Researcher: The target is a DUF7684 family protein from Brevundimonas, possibly a single domain of it, and the binder is a 66-residue minibinder.

Target sequence: MKVSYLHLPAGGEVPAVGPNEPFKAIVVAEQAVDQDWRAAVSRWLVSTGCLYMMAWGVECASWDDSVDWACLHARDFADLADYENLVMTTWHEQEALAEAFWFAGHCAHHPAVALNTTLIVHISSDERREELLRLYDEAQRD

Starting design: RETKPVTVPETFRDKSGKEYVVTLYPTIPEDAEYEVKSSLDDDEGYATIEVSVPGFSAKLIAPIKN

Backbone model:
């Protein structure tokens, strides 16, 4: 299992590349963001291979909806049985970040694709790579 | 903490009478109880399955055609 961290300040430049394999993403949102920018990030996640997105924090339900819409717009509607390309989403509105991290490591399974890479997308003014990676690791030992 | 897989099949019917079955396969905490909501947006051509437990919700949106 690989865990990576991306600092993405609200309104910042959306990355051009992502992991070179299907992955799960945890959007840790500590800033409110513009709807169109959220949609651009969501399209980036889906287009680069995100198949499971878990949202926690500010407007996490809106992040969930945004990724679902990006998935719909990215798909050819001709194949309803193609679970290999369906994107699972969750939002963790009523629990601590550590609980969302635990969920990501123990529950976030895709029905058709093994997901061995987790990307933490940290929507924040300040970068906190070491702190969030430590919290993720600690959450797995529950 | 232990987890359990859950199978949630939902059936949808579009305006023409065609039926679709979409299945969500969430894994949730072992002792969690869950609630299911589903809907069909025939005009936009997608079906939604949402599973809610205390603390979080899982959602799948599946495109449909015809």
């Amino acid at each position: 299992m690989k865990v990576s961290y991306l600092h993405l300040p609200a309104g910042g430049e959306v990355p051009a590349v992502g992991p070179n394999e299907p992955f799960k993403a945890i959007v840790v949102a500590e800033q409110a963001v513009d709807q169109d920018w959220r949609a651009a990030v969501s399209r980036w996640l889906v287009s680069t291979g995100c198949l499971y997105m878990m949202a926690w924090g500010v407007e996490c339900a809106s992040w969930d909806d945004s990724v679902d819409w990006a998935c719909l717009h990215a798909r050819d509607f001709a194949d309803l049985a193609d679970y290999e390309n369906l994107v699972m989403t969750t939002w963790h509105e009523q629990e601590a970040l550590a609980e969302a991290f635990w969920f990501a490591g123990h529950c976030a399974h895709h029905p058709a694709v093994a997901l061995n890479t987790t990307l933490i997308v940290h929507i924040s003014s300040d970068e906190r790579r070491e702190e969030l990676l430590r919290l993720y690791d600690e959450a797995q030992r529950d | 903490r232990e987890t359990k897989p859950v199978t949630v099949p939902e059936t949808f019917r579009d305006k023409s009478g065609k039926e679709y079955v979409v299945t969500l396969y969430p894994t949730i905490p072992e002792d969690a109880e869950y609630e299911v909501k589903s809907s069909l947006d025939d005009d936009e051509g997608y079906a939604t399955i949402e599973v809610s437990v205390p603390g979080f919700s899982a959602k799948l949106i599946a495109p449909i055609k015809n």

How does the binder sit?

Modeller: Every structure and binding effect here is computed rather than measured. The binder's fifth strand pairs with a target strand, with backbone hydrogen bonds from Ser57 and Lys59 to the target's Trp91 and Thr89. Lys59 also forms salt bridges with the target's Asp64, Asp65 and Asp68, while binder Tyr46, Ile61 and Pro63 gather around the target's Leu72. At the binder's N-terminus, Arg1 forms a salt bridge with Glu99 and lies against Trp102, both on a target helix.

Each trial is compared with the parent sequence, meaning the best design so far.

Researcher: Trial 1 changes binder arginine 1 to glutamate and isoleucine 61 to valine. Should this be considered a gain-of-binding variant?

Modeller: No, it is predicted to lose a great deal of binding. Glu1 gives up the salt bridge to the target's Glu99 and only grazes Trp102. Binder Thr3 and Pro29 also lose contact with the target's His106 and Trp102, respectively. Val61 keeps isoleucine's contacts with the target's Asp68 and Leu72. The charge reversal looks the likelier cause, though this trial cannot separate the replacements.

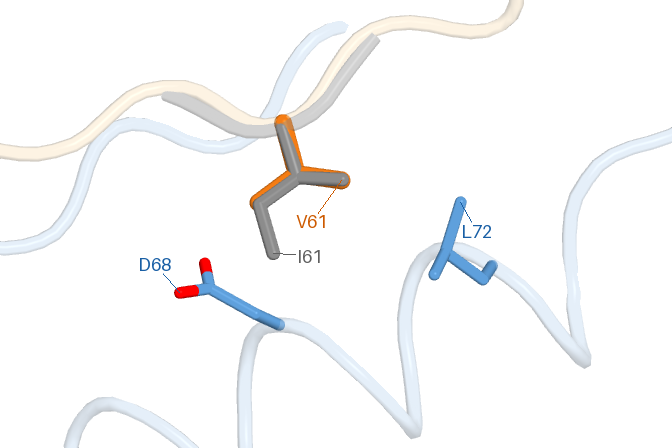
Isoleucine 61 to valine beside the target's Asp68 and Leu72, with the old side chain gray, the new one orange and target residues blue. Only one of the repeated predictions is pictured each time, with dashes for its possible hydrogen bonds; only those that persist from model to model count as bonds in the text.

Researcher: Are arginine 1 to tyrosine and tyrosine 25 to aspartate, together, expected to enhance or reduce affinity?

Modeller: They are expected to reduce it sharply. Tyr1 still rests against the target's Trp102 but has no positive charge for Glu99. On the binder's second strand, Asp25 loses the contact that tyrosine makes with the target's Pro111 and only brushes Tyr83. Either loss could matter.

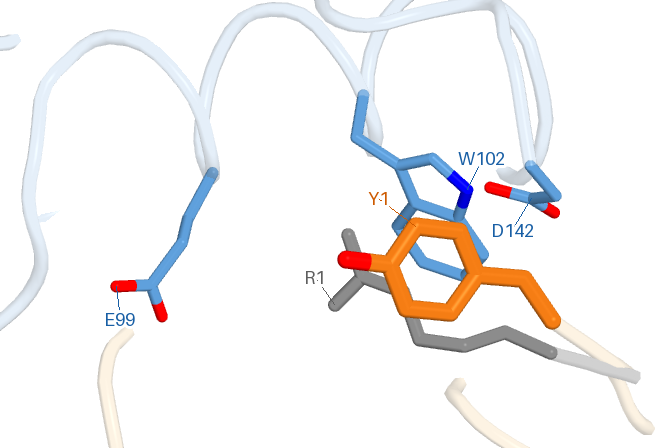
Arginine 1 to tyrosine, with the target's Glu99, Trp102 and Asp142.

Researcher: True or false: isoleucine 61 to histidine would boost affinity.

Modeller: False; predicted affinity goes down. His61, on the fifth strand, gains a hydrogen bond to the target's Asp68 but loses Leu72. Nearby, binder Pro63 and Ile64 come away from the target's Phe77 and Leu80. The new polar bond apparently does not pay for the lost hydrophobic contact.

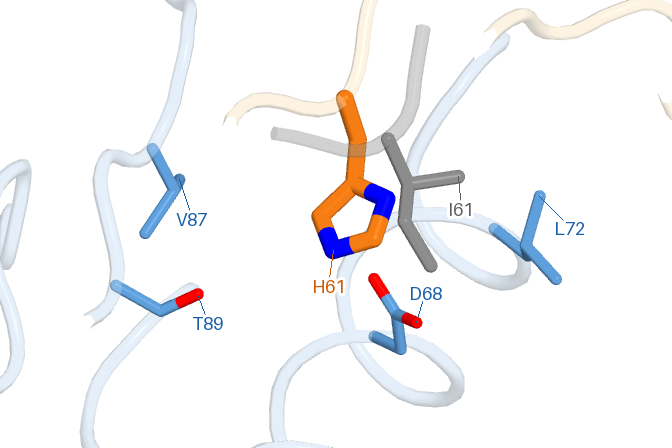
Isoleucine 61 to histidine, with the target's Asp68, Leu72, Val87 and Thr89.

Researcher: How does a design with arginine 1 to glutamine, threonine 23 to proline and threonine 27 to valine compare with the parent sequence?

Modeller: It probably underperforms by a wide margin. Gln1 retains the target's Trp102 without the salt bridge. Pro23 touches the target's Tyr83 but loses the backbone hydrogen bond to it, and proline generally fits poorly within a strand. Val27 keeps threonine's contacts with the target's Cys107 and His109. Binder Leu24 and Ile64 also lose the target's Met88 and Leu80. No single replacement can be blamed.

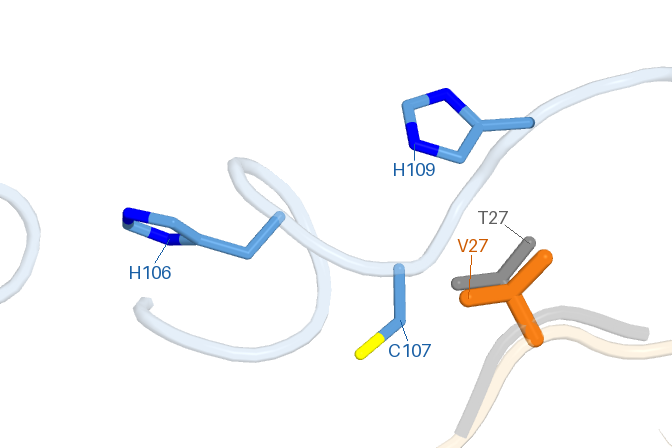
Threonine 27 to valine, with the target's His106, Cys107 and His109.

Researcher: How would you characterise the impact of glutamate 33 to aspartate and serine 57 to lysine on the bound state?

Modeller: The bound state is predicted to be stabilised, so this becomes the parent sequence. Position 33, in a binder loop, makes no lasting target contact either way. Lys57, like serine, lies against the target's Trp91 and shares a backbone hydrogen bond with it, and neighbouring Phe56 gains the target's Thr90. Lysine's longer chain may cover the tryptophan better, but neither replacement is tested alone.

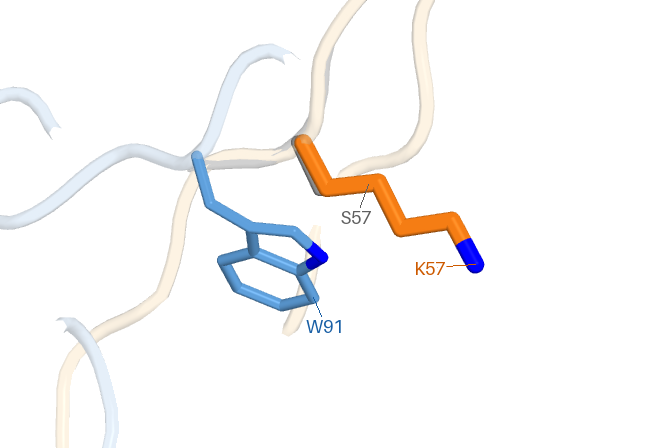
Serine 57 to lysine, beside the target's Trp91.

Researcher: Does arginine 1 to methionine count as a gain-of-binding variant?

Modeller: No, the predicted loss is large. Methionine is long and flexible enough to stay against the target's Trp102, but the salt bridge to Glu99 goes. So do the links from binder Thr3, Thr23 and Pro29 to the target's His106, Tyr83 and Trp102, respectively. As this is a lone replacement, it suggests that arginine's charged tip helps hold the whole region in place.

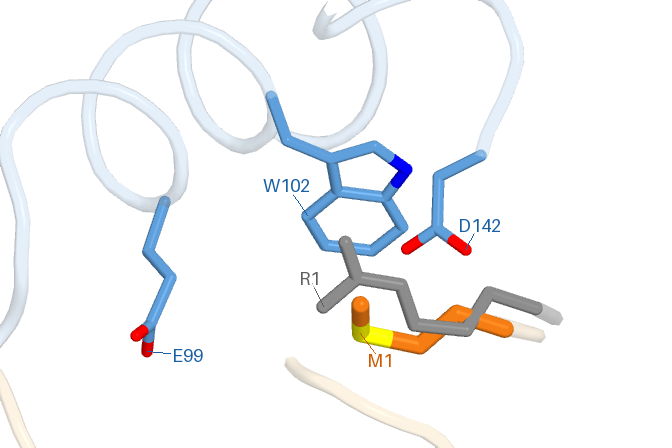
Arginine 1 to methionine, with the target's Glu99, Trp102 and Asp142.

Researcher: Is lysine 57 to tryptophan expected to be affinity-enhancing or affinity-reducing?

Modeller: It is expected to be reducing. Trp57 keeps both kinds of contact with the target's Trp91 and also reaches Glu93, but binder Gly55 loses its backbone hydrogen bond with the target's Gln94. The bulky ring may disturb the loop leading into the paired strand.

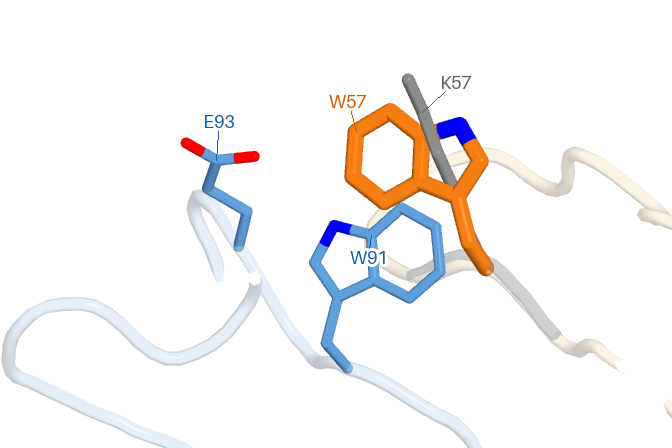
Lysine 57 to tryptophan, with the target's Trp91 and Glu93.

Researcher: True or false: proline 54 to leucine would raise affinity.

Modeller: False; computed affinity falls. Either residue in this binder loop only skims the target's Glu95. Binder Arg1 gains a salt bridge to the target's Asp142, while Phe56 loses the target's Thr90. Proline's rigidity may help position the next strand, but the contacts do not settle the cause.

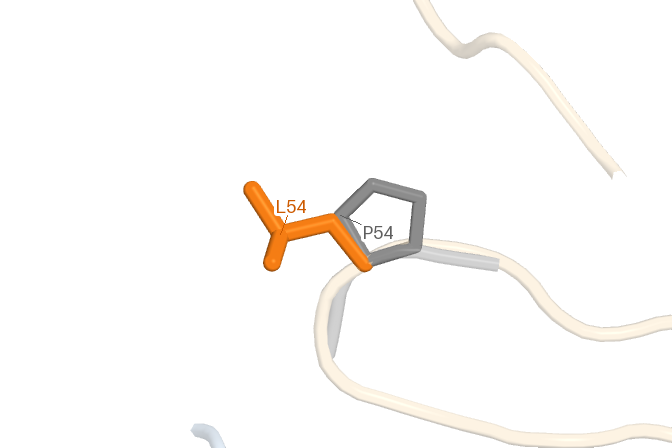
Proline 54 to leucine, with no target residue close enough to be drawn.

Researcher: How does lysine 65 to histidine measure up against the parent sequence?

Modeller: It probably matches it, and the parent sequence stays. In this parent, Lys65 in the binder's tail only brushes the target's Phe77, and His65 makes no persistent contact. There seems to be little to lose.

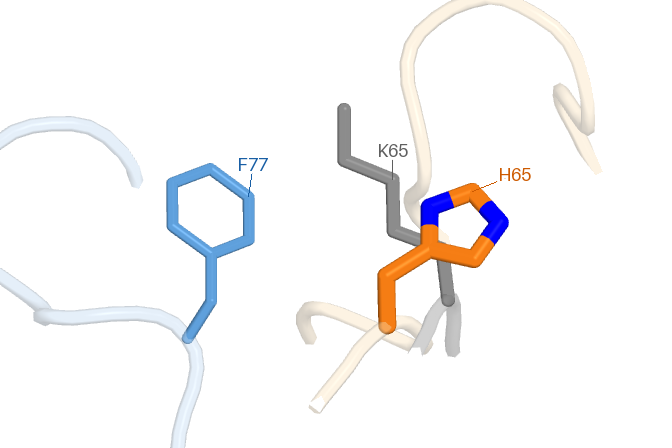
Lysine 65 to histidine, near the target's Phe77.

Researcher: What does arginine 1 to glutamate, by itself, do to the bound state?

Modeller: The modelled bound state is strongly destabilised. Glu1 cannot pair with the target's Glu99 and only grazes Trp102 and His106, and binder Pro29 loses Trp102 too. An acid seems ill suited to this acidic spot. This replacement could account for the first trial's result without any contribution from Val61.

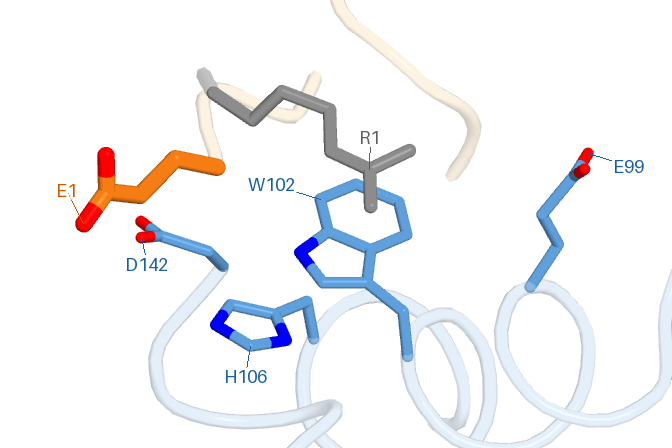
Arginine 1 to glutamate, with the target's Glu99, Trp102, His106 and Asp142.

Researcher: Do arginine 1 to glutamine, phenylalanine 56 to tyrosine and lysine 59 to arginine make a gain-of-binding variant?

Modeller: No, they are predicted to lose much binding. Gln1 stays on the target's Trp102 but lacks the salt bridge. Tyr56 preserves contacts with the target's Thr90, His92 and Phe103, and Arg59 preserves those with the aspartates, Thr89 and Trp91. Binder Tyr46 loses the target's Trp69. Position 1 is the main suspect, and its effect could mask those of the conservative replacements.

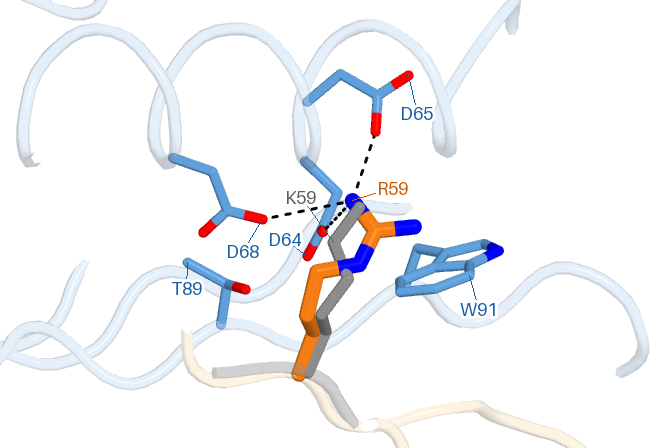
Lysine 59 to arginine, with the target's Asp64, Asp65, Asp68, Thr89 and Trp91.

Researcher: Should tyrosine 46 to isoleucine enhance affinity or reduce it?

Modeller: It is expected to do neither, so it is not kept. On the binder's fourth strand, Ile46 holds the target's Leu72 but lets go of Trp69, and binder Tyr25 loses the target's Tyr83. An aromatic ring appears dispensable at position 46.

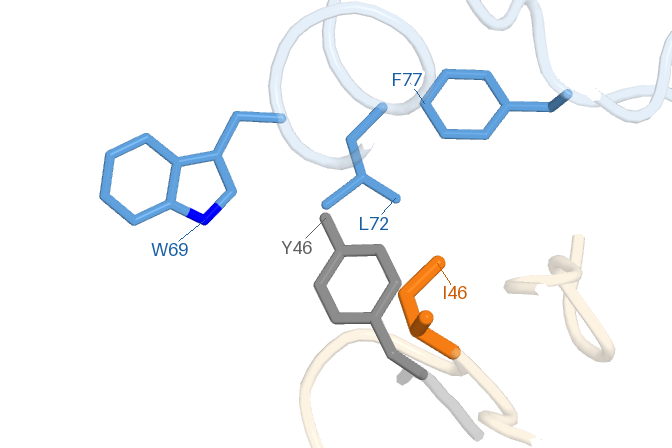
Tyrosine 46 to isoleucine, with the target's Trp69, Leu72 and Phe77.

Researcher: True or false: arginine 1 to glutamine with threonine 23 to valine would boost affinity.

Modeller: False; predicted affinity drops. Gln1 again touches the target's Trp102 without bridging to Glu99. Val23 loses the backbone hydrogen bond to the target's Tyr83 and hardly meets that residue. Binder Tyr25 and Tyr46 lose the target's Tyr83 and Trp69, respectively. The contacts do not explain why this drop is milder than with the other Gln1 designs.

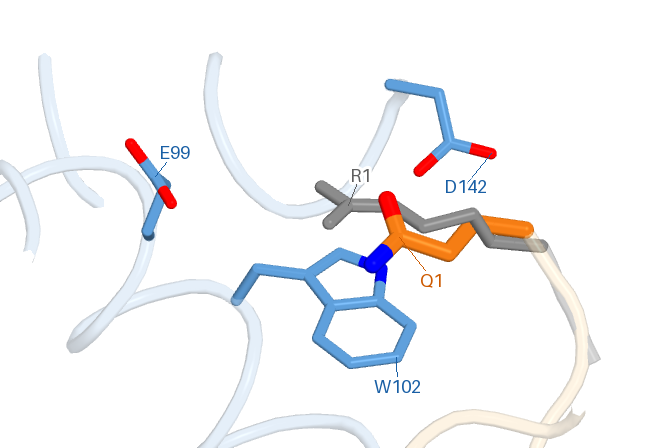
Arginine 1 to glutamine, with the target's Glu99, Trp102 and Asp142.

Researcher: Evaluate proline 26 to leucine, proline 63 to alanine and isoleucine 64 to leucine against the parent sequence.

Modeller: This design probably outperforms it, and all three replacements carry forward. Ala63 trades the target's Leu72 for Phe77 and forms a backbone hydrogen bond with Ala78. Unlike proline, alanine has a backbone NH to donate, which may help the strand's end settle against that target loop. Leu64 reaches the target's Leu80, whereas Ile64 has no stable contact in the parent. Leu26, also newly in reach of the target, lightly touches Tyr52 and Met88, and binder Thr3 loses the target's Cys107. The credit belongs to the set.

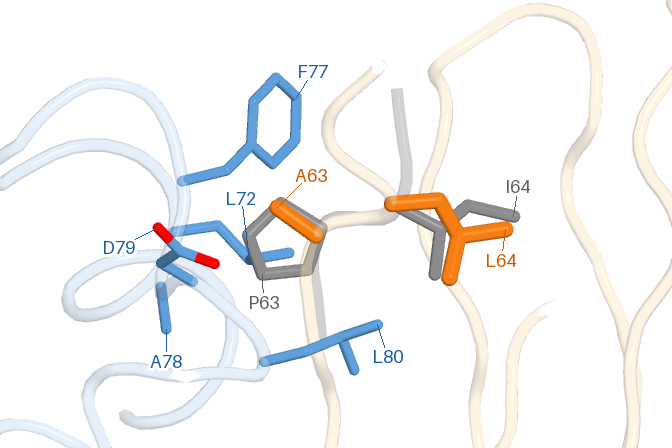
Proline 63 to alanine and isoleucine 64 to leucine, with the target's Leu72, Phe77, Ala78, Asp79 and Leu80.

Researcher: How do arginine 1 to histidine and phenylalanine 56 to glutamate affect the bound state?

Modeller: They are predicted to destabilise it greatly. In this parent, Arg1 forms salt bridges with the target's Glu99 and Asp142. His1, shorter and mostly uncharged, keeps neither, though it touches Trp102 and hydrogen-bonds to the Asp142 backbone. Glu56 retains the target's His92 and Phe103, loses Thr90 and brings a negative charge close to Glu95. Binder Glu50 also leaves the target's Trp91, and Gly55 loses its bond to the target's Gln94. Both replacements plausibly hurt.

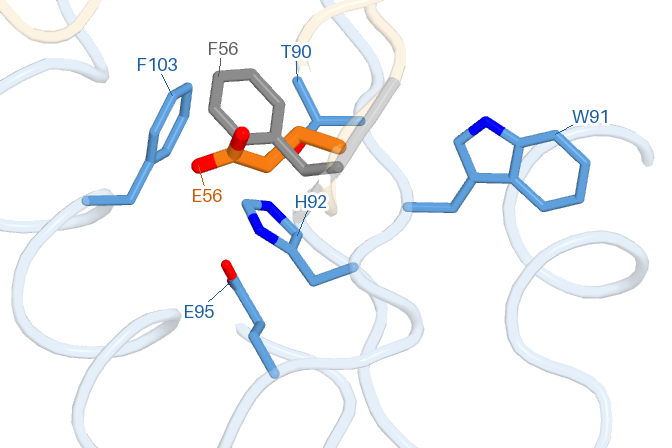
Phenylalanine 56 to glutamate, with the target's Thr90, Trp91, His92, Glu95 and Phe103.

Researcher: Is a design with valine 21 to alanine, glutamate 50 to arginine and phenylalanine 56 to methionine a gain-of-binding variant?

Modeller: No, it is predicted to lose binding. Ala21 gives up a faint contact with the target's Leu80. Arg50 still meets the target's Trp91, Met56 keeps all of phenylalanine's partners, and binder Lys57 gains a salt bridge to the target's Glu93. These contacts do not explain the decline.

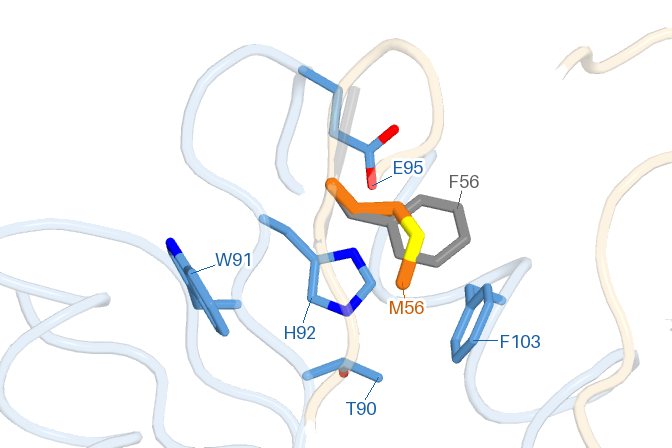
Phenylalanine 56 to methionine, with the target's Thr90, Trp91, His92, Glu95 and Phe103.

Researcher: Which way is tyrosine 46 to leucine expected to move affinity?

Modeller: It is expected to enhance it, and this becomes the parent sequence. Tyr46 now touches the target's Leu72 and Phe77; Leu46 keeps both and adds Trp69. Binder Leu60 also gains the target's Leu80. Leucine branches farther from the backbone than isoleucine and may fit this hydrophobic patch better, although the neutral isoleucine result comes from a different parent.

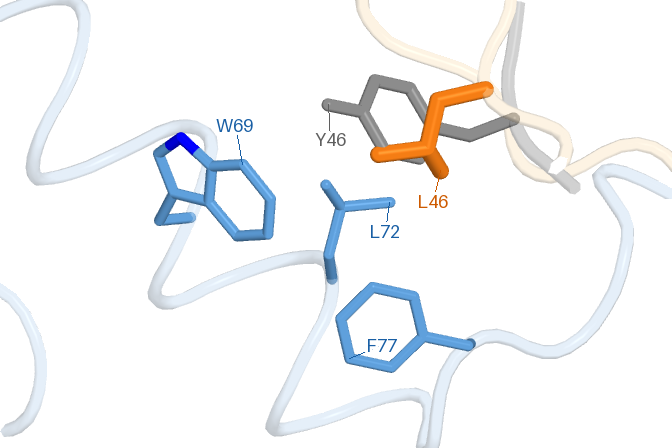
Tyrosine 46 to leucine, with the target's Trp69, Leu72 and Phe77.

Researcher: True or false: isoleucine 61 to arginine would increase affinity.

Modeller: False; modelled affinity goes down. Arg61 forms no salt bridge with the target's Asp68, and leaves both it and Leu72 for Phe77. Binder Leu46, Lys59 and Leu60 lose the target's Trp69, Asp65 and Leu80, respectively. As with histidine, a polar side chain here seems to loosen the surrounding hydrophobic cluster.

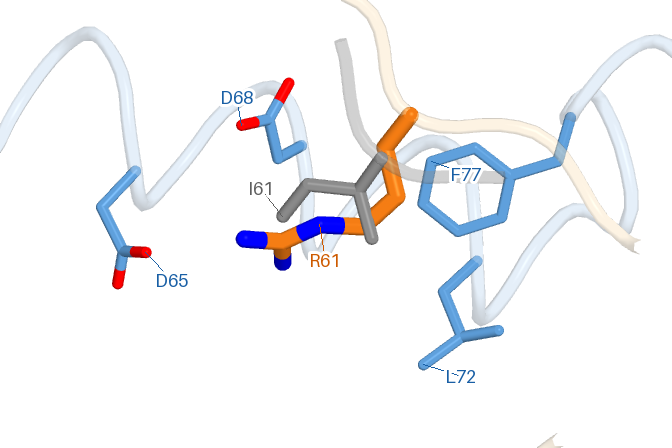
Isoleucine 61 to arginine, with the target's Asp65, Asp68, Leu72 and Phe77.

Researcher: How do lysine 59 to aspartate and leucine 60 to alanine fare against the parent sequence?

Modeller: The pair probably underperforms it. Asp59 still hydrogen-bonds to the target's Thr89 and touches Trp91, but the salt bridges to Asp64 and Asp65 give way to like charges near those residues and Asp68. Ala60 loses leucine's contacts with the target's Leu80 and Leu86, and binder Leu46 loses the target's Trp69. Repulsion and lost hydrophobic contact could each contribute.

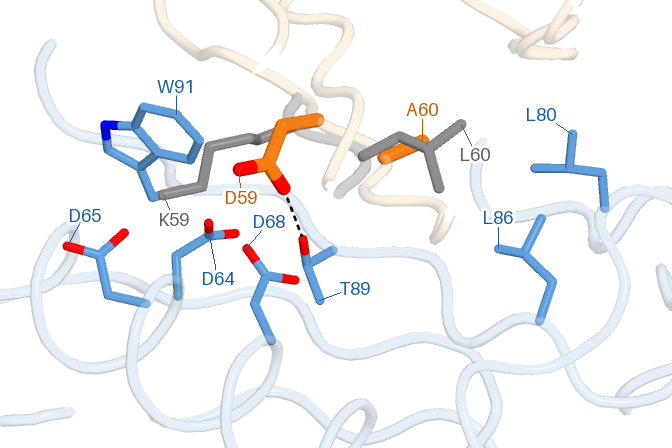
Lysine 59 to aspartate and leucine 60 to alanine, with the target's Asp64, Asp65, Asp68, Leu80, Leu86, Thr89 and Trp91.

Researcher: Which design is best overall?

Modeller: The one carrying Leu26, Asp33, Leu46, Lys57, Ala63 and Leu64. It is predicted to bind far better than the start, and its modelled interface is confident.

Final design: RETKPVTVPETFRDKSGKEYVVTLYLTIPEDADYEVKSSLDDDEGLATIEVSVPGFKAKLIAALKN

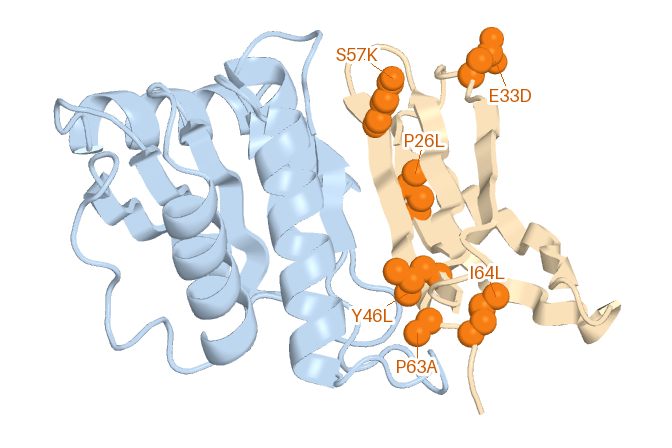
The whole final complex, with the target pale blue, the binder pale orange and the side chains that differ from the start as orange spheres.

Researcher: What does this target want from a binder?

Modeller: The predictions favor arginine at binder position 1, pairing with the target's Glu99 and lying against Trp102. Every design without it fares worse. They also favor a fifth strand bonded to the target's Thr89 and Trp91, with a positive side chain at 59 facing the aspartates. Phe56 and Lys57 belong to the best design, although their individual contributions remain uncertain.

Around the target's Trp69, Leu72, Phe77 and Leu80, the predictions favor aliphatic side chains: leucine at 46, isoleucine at 61 and, on evidence from combined replacements, leucine at 60 and 64 with alanine at 63.

They argue against histidine or arginine at 61, tryptophan at 57 and leucine in place of Pro54. An acid at position 1 is strongly disfavored, and acids at 56 or 59, which sit near the target's own negative charges, are probably best avoided too.